Designing a minibinder against omega-hydroxypalmitate O-feruloyl transferase-like

The target is an omega-hydroxypalmitate O-feruloyl transferase-like protein from Mesangiospermae, possibly a single domain of it.

Target sequence: MAESNGKAFELNVKQGEPTLVPPVEETQKGLYFLSNLDQNIAVIVRTIYCFKSEEMGNERAANIIKEALAKVLVHYYPLAGRLTISSEGKLIVDCTGDGAIFVEAEANCTLEDIGDTTKPDPVTLGKLVYDIPGAKNILEIPPLVAQVTTFKCGGFVLGLGINHCMFDGLGAMEFINAWGETARGLPLKVPPFLDRSPSALILRSSNKSR

Starting binder sequence: GMVIFFDRKDAEMFLEMLENGLEFEDEDEMERMLEMMMENLEYMIEAAEDEEERRELEELYERFEEAFERFMERRR

Modelled complex:
Amino acid sequence: MAESNGKAFELNVKQGEPTLVPPVEETQKGLYFLSNLDQNIAVIVRTIYCFKSEEMGNERAANIIKEALAKVLVHYYPLAGRLTISSEGKLIVDCTGDGAIFVEAEANCTLEDIGDTTKPDPVTLGKLVYDIPGAKNILEIPPLVAQVTTFKCGGFVLGLGINHCMFDGLGAMEFINAWGETARGLPLKVPPFLDRSPSALILRSSNKSR
Amino acid sequence: GMVIFFDRKDAEMFLEMLENGLEFEDEDEMERMLEMMMENLEYMIEAAEDEEERRELEELYERFEEAFERFMERRR
Repeated sequence: MAESNGKAFELNVKQGEPTLVPPVEETQKGLYFLSNLDQNIAVIVRTIYCFKSEEMGNERAANIIKEALAKVLVHYYPLAGRLTISSEGKLIVDCTGDGAIFVEAEANCTLEDIGDTTKPDPVTLGKLVYDIPGAKNILEIPPLVAQVTTFKCGGFVLGLGINHCMFDGLGAMEFINAWGETARGLPLKVPPFLDRSPSALILRSSNKSR
Repeated sequence: GMVIFFDRKDAEMFLEMLENGLEFEDEDEMERMLEMMMENLEYMIEAAEDEEERRELEELYERFEEAFERFMERRR
């Protein structure tokens, strides 16, 4: 560590215990068939969103986000389920309502100390997204995992792990926006799905570019 | 803004599926995913302070290069 130019920054994050966040109301159960039935690859896409200190009183930000998650999951209920394999060998979602994983965490630095968060630095940014210990395969990872990390400056980061296979059915951007609107107390502008039967749940986002 | 990234375990799982012949139906999406994962691996290699970890990441990157080359050849 004693280099000629000084010490490289290292982000330290203390993660709390994971909790499950089910939908706030009972949701339809059953199988959710993914829109891309020939796609046999699932991958966790990790993303972060940074929020400055000024808006929410950050000691309560994680609770507000967690409560909003429970509300938005009523409309996006496949994200509260679990992955499994159909009798035909295809990846599908069992809409159990078990919930997304949610973690509260604390960082010992400011948001500015992280540097340019628009650059994909998985070593640093990976500490802002909860990684399920001991998962041996993709089926052991819920479709949605969330971490809220509070920083000393009063800002926070929302870090998400979302299985890519869910994008074809739900539109990740629409979900993120709905979650944010719900956290601000706004009504959901456009529901993600009108027909909730499992056989008709294979949907494409209206904004899916082809 | 939003940043999309992958960790080493994500890349390893994705590569194993590719090496077993599994691909996205959308070839443009597959190419973009491969490019993003290789970019993430390059960053991890540059940032690695442990020599053994760097070597392991370099080997993973080489496997991705081979997979990407095979994908691009089939696409042509």

All structures and outcomes here are computed predictions that no measurement has verified.

1. Briefly, what does F5H/D10Q/M37W do to predicted binding? It impairs it severely, so the starting design remains the incumbent, the best design so far. There, binder loop residue F5 nestles among target P120, P122, L125 and V129, D10 in the first helix forms a salt bridge with target R46, and M37 in the second grazes target V43. The variant cannot be placed reliably. A more polar ring, a lost charge or added bulk could each be responsible.

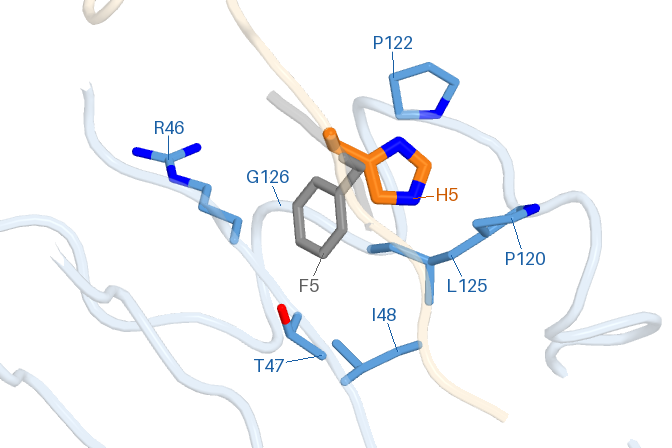
F5H beside target R46, P122 and L125, with the old side chain gray, the new one orange and target residues blue. The close-ups each come from a single predicted structure, whose polar contacts are dashed; some don't hold up in repeat predictions, and the text doesn't count them.

2. Pick the word for the F24M variant's predicted binding: stronger or weaker? Stronger, and F24M is carried forward. Both side chains reach from a binder loop to target I41 and H164, so the contacts do not explain the gain. The site may be less comfortable with a bulky, rigid ring.

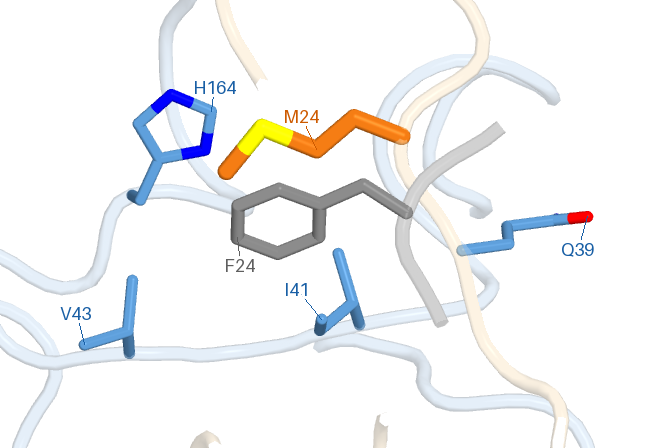
F24M with target Q39, I41, V43 and H164.

3. Evaluate M24D in the model: better binder, worse binder, or equivalent? Equivalent, so M24 stays. The aspartate hydrogen-bonds to target H164 and the backbone of target I41, while binder M30 also comes against I41. Polar contacts appear able to stand in for hydrophobic ones here.

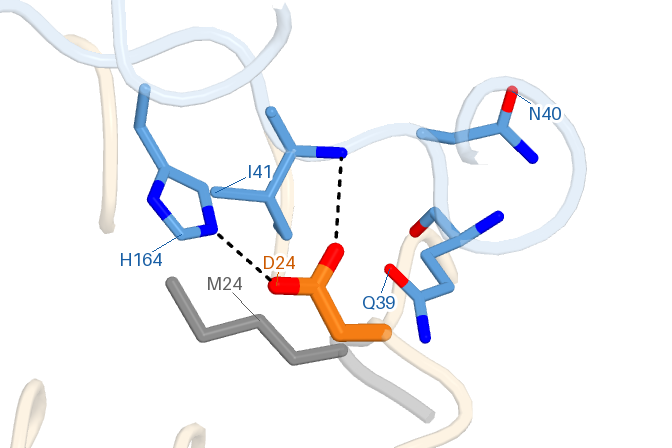
M24D with target Q39, N40, I41 and H164.

4. Which tag fits the prediction for M33E: better, worse or tie? Worse, by a wide margin, and the incumbent holds. M33, in the binder's second helix, rests against target V43 and H164, whereas the variant has no dependable placement. With only one substitution, the likely cause is the cost of putting a charge into a largely hydrophobic contact.

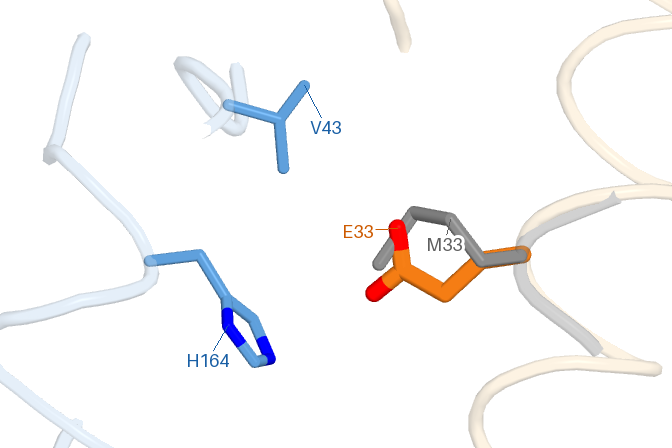
M33E near target V43 and H164, with the variant overlaid on the earlier design's pose.

5. Would F6I/D28Y be a step backward for this binder? Yes, predicted binding worsens, and both substitutions are dropped. Binder loop residue F6 lies along target strand residues V43, I44 and V45, while D28 has no lasting target contact. The variant's placement is uncertain. Losing the broad ring is a plausible cause, but D28Y cannot be cleared.

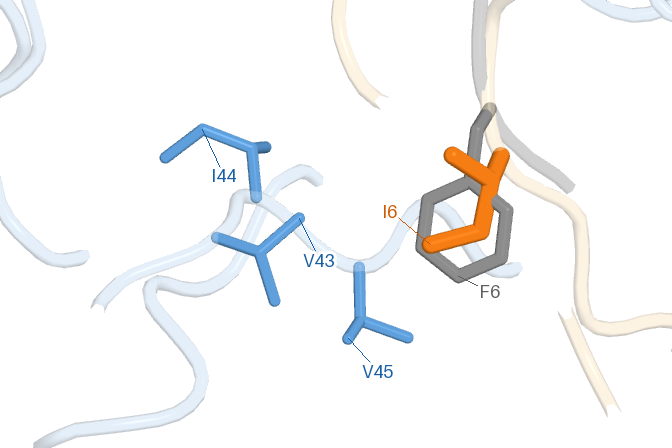
F6I with target V43, I44 and V45.

6. Briefly, how does M13H/M36E affect predicted binding? It impairs it, leaving the incumbent in place. M13, in the binder's first helix, touches target N137, while histidine only brushes target A42 and I138. Binder position 36 makes no consistent contact with either side chain, though glutamate could disturb the binder's own fold. The two effects cannot be separated.

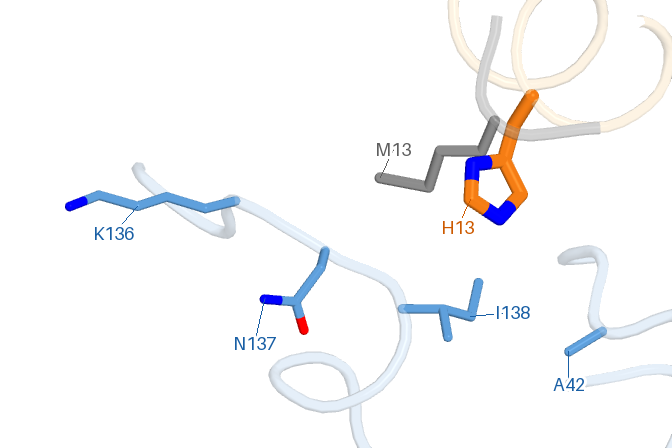
M13H with target A42, K136, N137 and I138.

7. Is the M2P/L22K variant's expected binding stronger or weaker? Stronger, and both substitutions join the incumbent. Near the binder's N terminus, proline keeps methionine's contacts with target T47 and Y49 and may stiffen the loop. In the loop between the helices, K22 retains leucine's contact with target N40 and adds I41. Either could supply the gain, which comes despite binder V3 and I4 losing some contact.

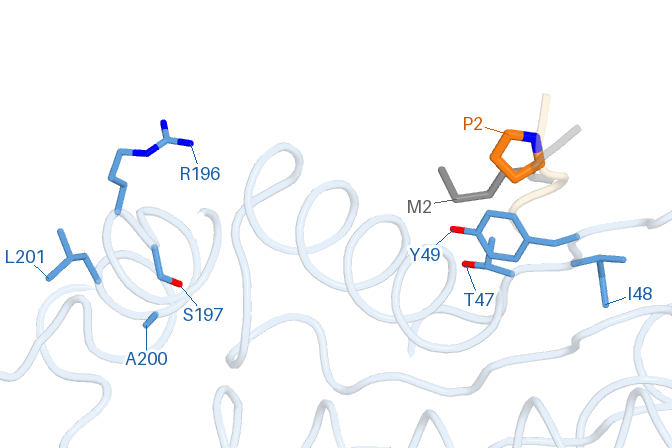
M2P with target T47, I48, Y49 and their surroundings.

8. Evaluate L15T/M17Q as modelled: better binder, worse binder, or equivalent? Better binder, and the pair is kept. In the binder's first helix, Q17 preserves methionine's contacts with target I41 and A42, and its amide adds a hydrogen bond to the A42 backbone. Binder E23 and E25 gain bonds to the backbone of target Q39 and N36. Position 15 stays clear of the target, making Q17 the likelier contributor, though it is not tested alone.

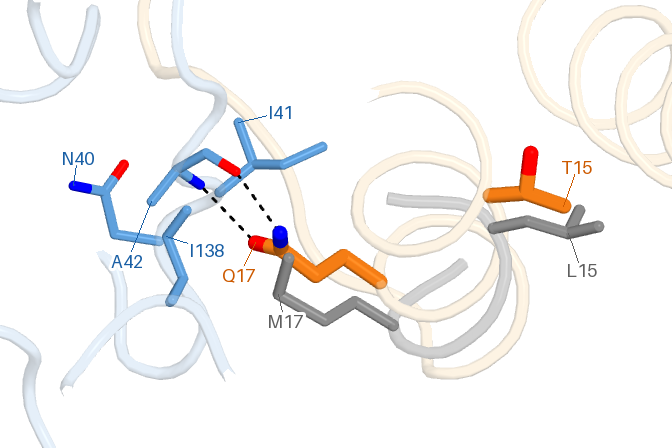
M17Q and L15T with target N40, I41, A42 and I138.

9. Tag the V3L/F5T prediction: better, worse or tie? Much worse, so neither is adopted. Both binder positions keep their backbone hydrogen bonds to the target strand, and L3 trades target T117 for T118, K119 and L125. T5, however, reaches only target R46 and L125, giving up phenylalanine's contacts with I48, P120, P122, G126 and V129. A small polar side chain probably leaves this hydrophobic pocket underfilled, although V3L may contribute.

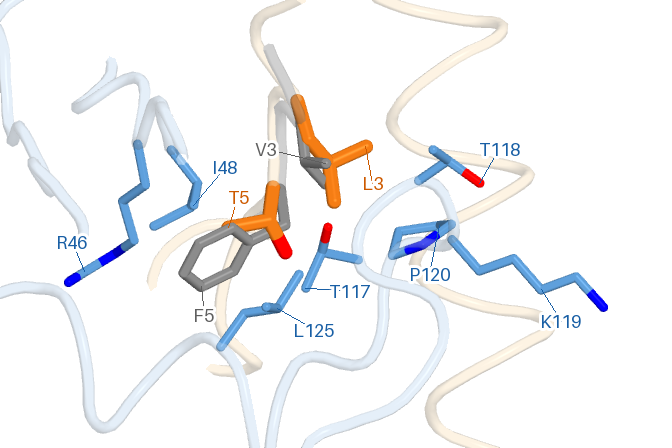
F5T and V3L with target R46, I48, T118, P120 and L125.

10. Would P2M/D10S set this binder back? Yes, predicted binding worsens sharply, and the incumbent stands. Binder M2 adds target T47 and M173 to proline's contact with Y49. S10 loses the salt bridge to target R46 and merely skims I44. The missing charge pair is a natural suspect, but the step also reverses the earlier proline substitution.

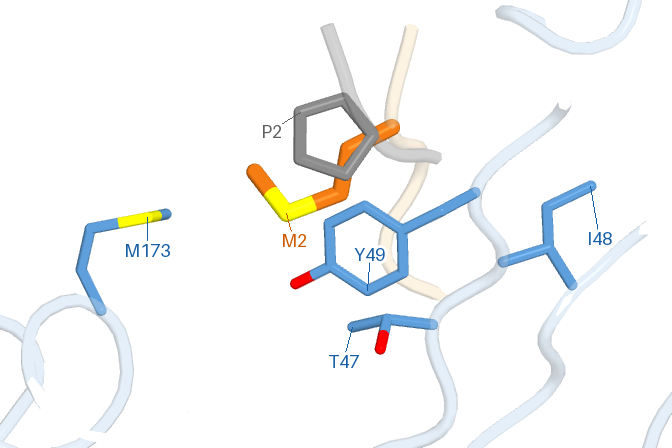
P2M with target T47, I48, Y49 and M173.

11. Briefly, what is the predicted effect of D7S/Y43V/A47K on binding? It improves it, and all three are carried forward. In the binder's second helix, K47 forms a salt bridge with target D121 where alanine had no lasting contact. Binder V43 keeps target P122 but gives up tyrosine's contacts with P120 and D121. Binder S7 loses a salt bridge to target R46, yet also removes a negative charge close to target D131. Better charge matching may explain the gain, but no substitution is isolated.

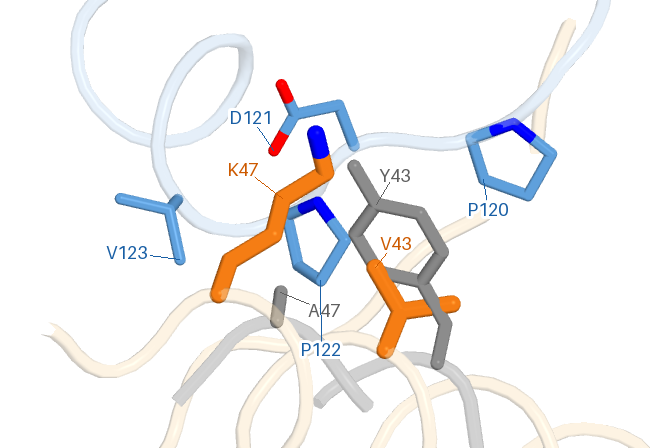
Y43V and A47K with target P120, D121, P122 and V123.

12. Pick the word for the M13E variant's modelled binding: stronger or weaker? Neither; it is about equal, and M13 stays. Binder M13 now touches target A135, N137, I138 and I141, while glutamate just grazes A42. Those contacts seem dispensable, or are offset by new ones from binder Q17, K22 and E23. This also cautions against blaming step 6 on the loss of methionine alone.

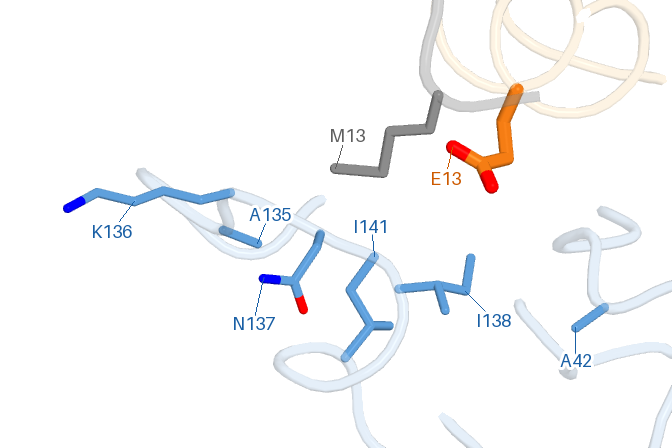
M13E with target A42, A135, N137, I138 and I141.

13. Evaluate the prediction for F5Y/Q17Y: better binder, worse binder, or equivalent? A far worse binder, and both are discarded. Binder Y5 stays in the pocket and hydrogen-bonds to the backbone of target L125, but loses T47 and I48. Binder Y17 still touches target I41 but lacks glutamine's bond to the A42 backbone. The penalty could come from a hydroxyl in a hydrophobic pocket, the lost bond, or both.

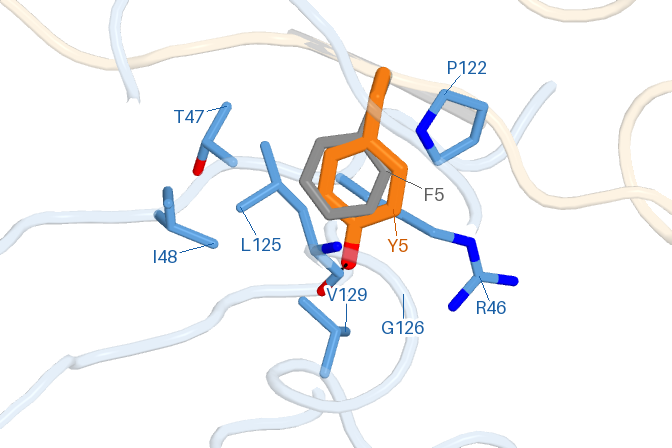
F5Y with target R46, T47, I48, P122, L125 and V129.

14. Which tag suits M24A in the model: better, worse or tie? Tie, so the incumbent is unchanged. Alanine gives up target I41 and H164 and only brushes L37 and N40. Since methionine, aspartate and alanine all fare alike at binder position 24, the gain in step 2 may owe more to removing phenylalanine than to adding methionine.

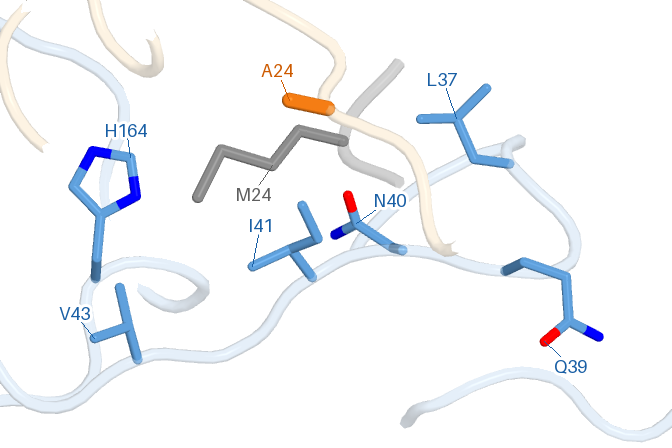
M24A with target L37, N40, I41 and H164.

15. Would F5I/F14L be a step backward in predicted binding? No, more like standing still, and the incumbent keeps both phenylalanines. Binder I5 retains target R46, P122 and L125, gains P120, and loses T47, I48 and G126. In the binder's first helix, L14 covers target I41 and V43 as F14 does. Both sites seem to need hydrophobic bulk more than an aromatic ring.

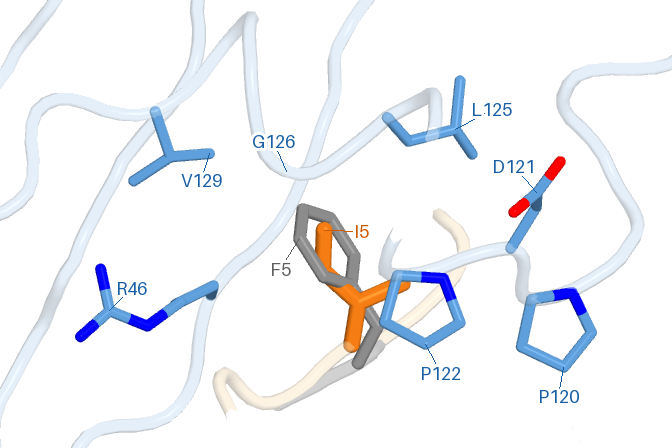
F5I with target R46, P120, P122, L125 and G126.

16. Briefly, what does D10Q/Q17I do to expected binding? It impairs it greatly, and neither is kept. Binder Q10 exchanges the salt bridge with target R46 for contacts with V43 and I44, including a hydrogen bond to the I44 backbone. Binder I17 loses both target I41 and the bond to A42. The new contacts apparently cannot replace the old, though the blame cannot be divided.

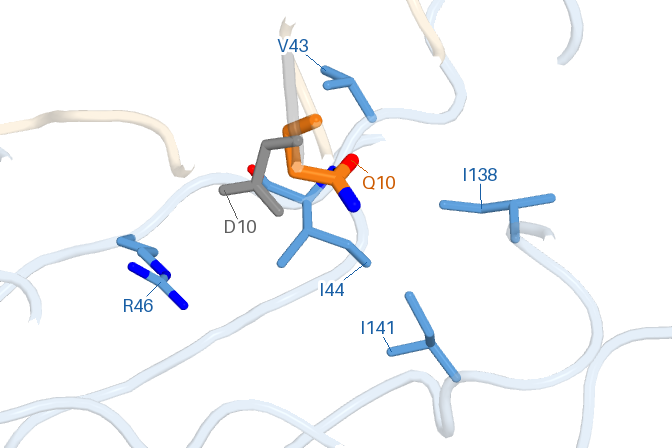
D10Q with target V43, I44, R46 and I138.

17. Is predicted binding stronger or weaker with F6Y/E25V/D26E? Weaker, so the incumbent remains. Binder Y6 keeps target V43 and V45 and adds I44. In the loop between the binder's helices, position 25 makes only glancing contact before and after, and position 26 nothing consistent. These contacts offer no clear explanation, although binder V3, F5 and M33 each lose some hold on the target strand.

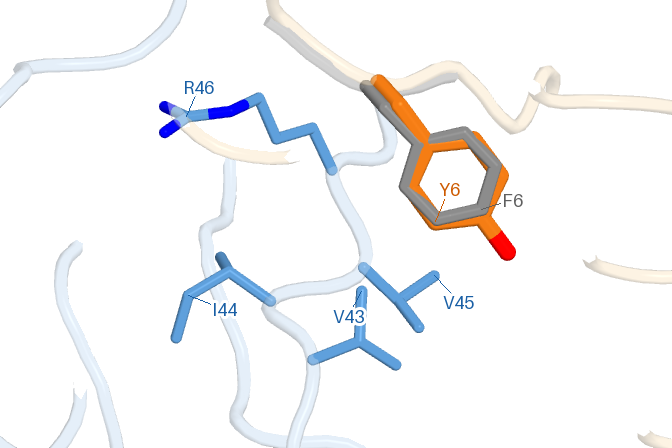
F6Y with target V43, I44, V45 and R46.

18. Evaluate D10M/K47Y in the model: better binder, worse binder, or equivalent? Worse binder, and both are rejected. Binder M10 leaves target R46 for the hydrophobic V43, I44 and I138. Binder Y47 still touches target D121 but cannot form a salt bridge. With both charge pairs gone, nonpolar contact seems a poor replacement, though neither loss is tested separately.

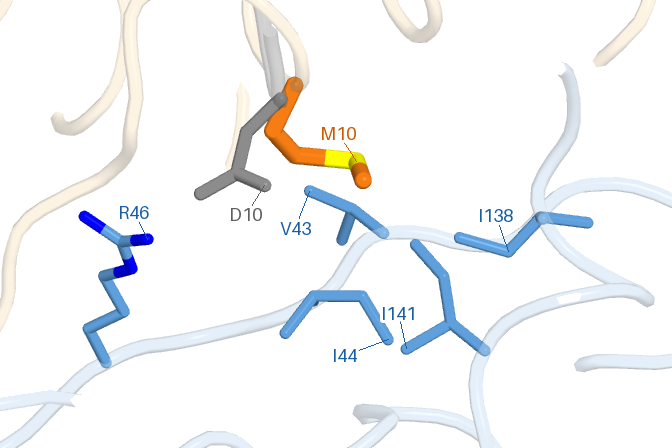
D10M with target V43, I44, R46, I138 and I141.

The best design overall is the incumbent from step 11, carrying M2P/D7S/L15T/M17Q/L22K/F24M/Y43V/A47K. It is predicted to bind far better than the starting design, with a confidently modelled interface.

Final binder sequence: GPVIFFSRKDAEMFTEQLENGKEMEDEDEMERMLEMMMENLEVMIEKAEDEEERRELEELYERFEEAFERFMERRR

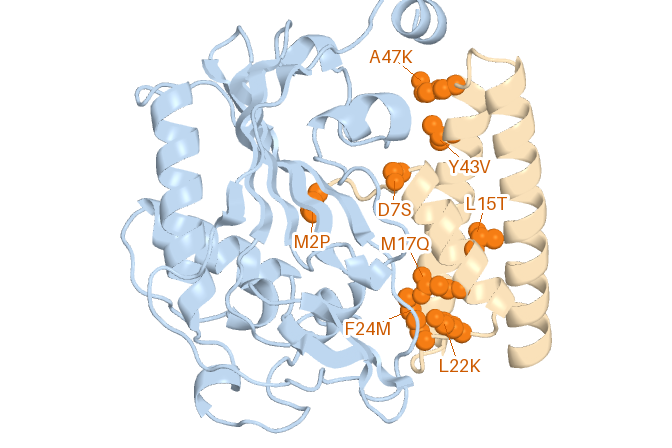
The final complex, with the target pale blue, the binder pale orange and side chains that differ from the start as orange spheres.

The predictions favor a binder whose N-terminal loop hydrogen-bonds along the target strand around R46 and whose hydrophobic side chains cover the neighboring surface. At binder position 5, phenylalanine or isoleucine suits the pocket by target P122 and L125. Phenylalanine at 6, phenylalanine or leucine at 14, and methionine at 33 cover target I41, V43 and V45 between them. The favored polar partners are binder D10 for target R46, binder Q17 for the backbone of target A42, and binder K47 for target D121. Binder position 24 accepts methionine, aspartate or alanine, and position 13 tolerates glutamate.

The clearest things to avoid are glutamate at binder position 33 and phenylalanine at 24, each tested alone. The predictions also disfavor variants with a polar group at 5, isoleucine or tyrosine at 6 or 17, or no negative charge at 10, although these always come with other substitutions.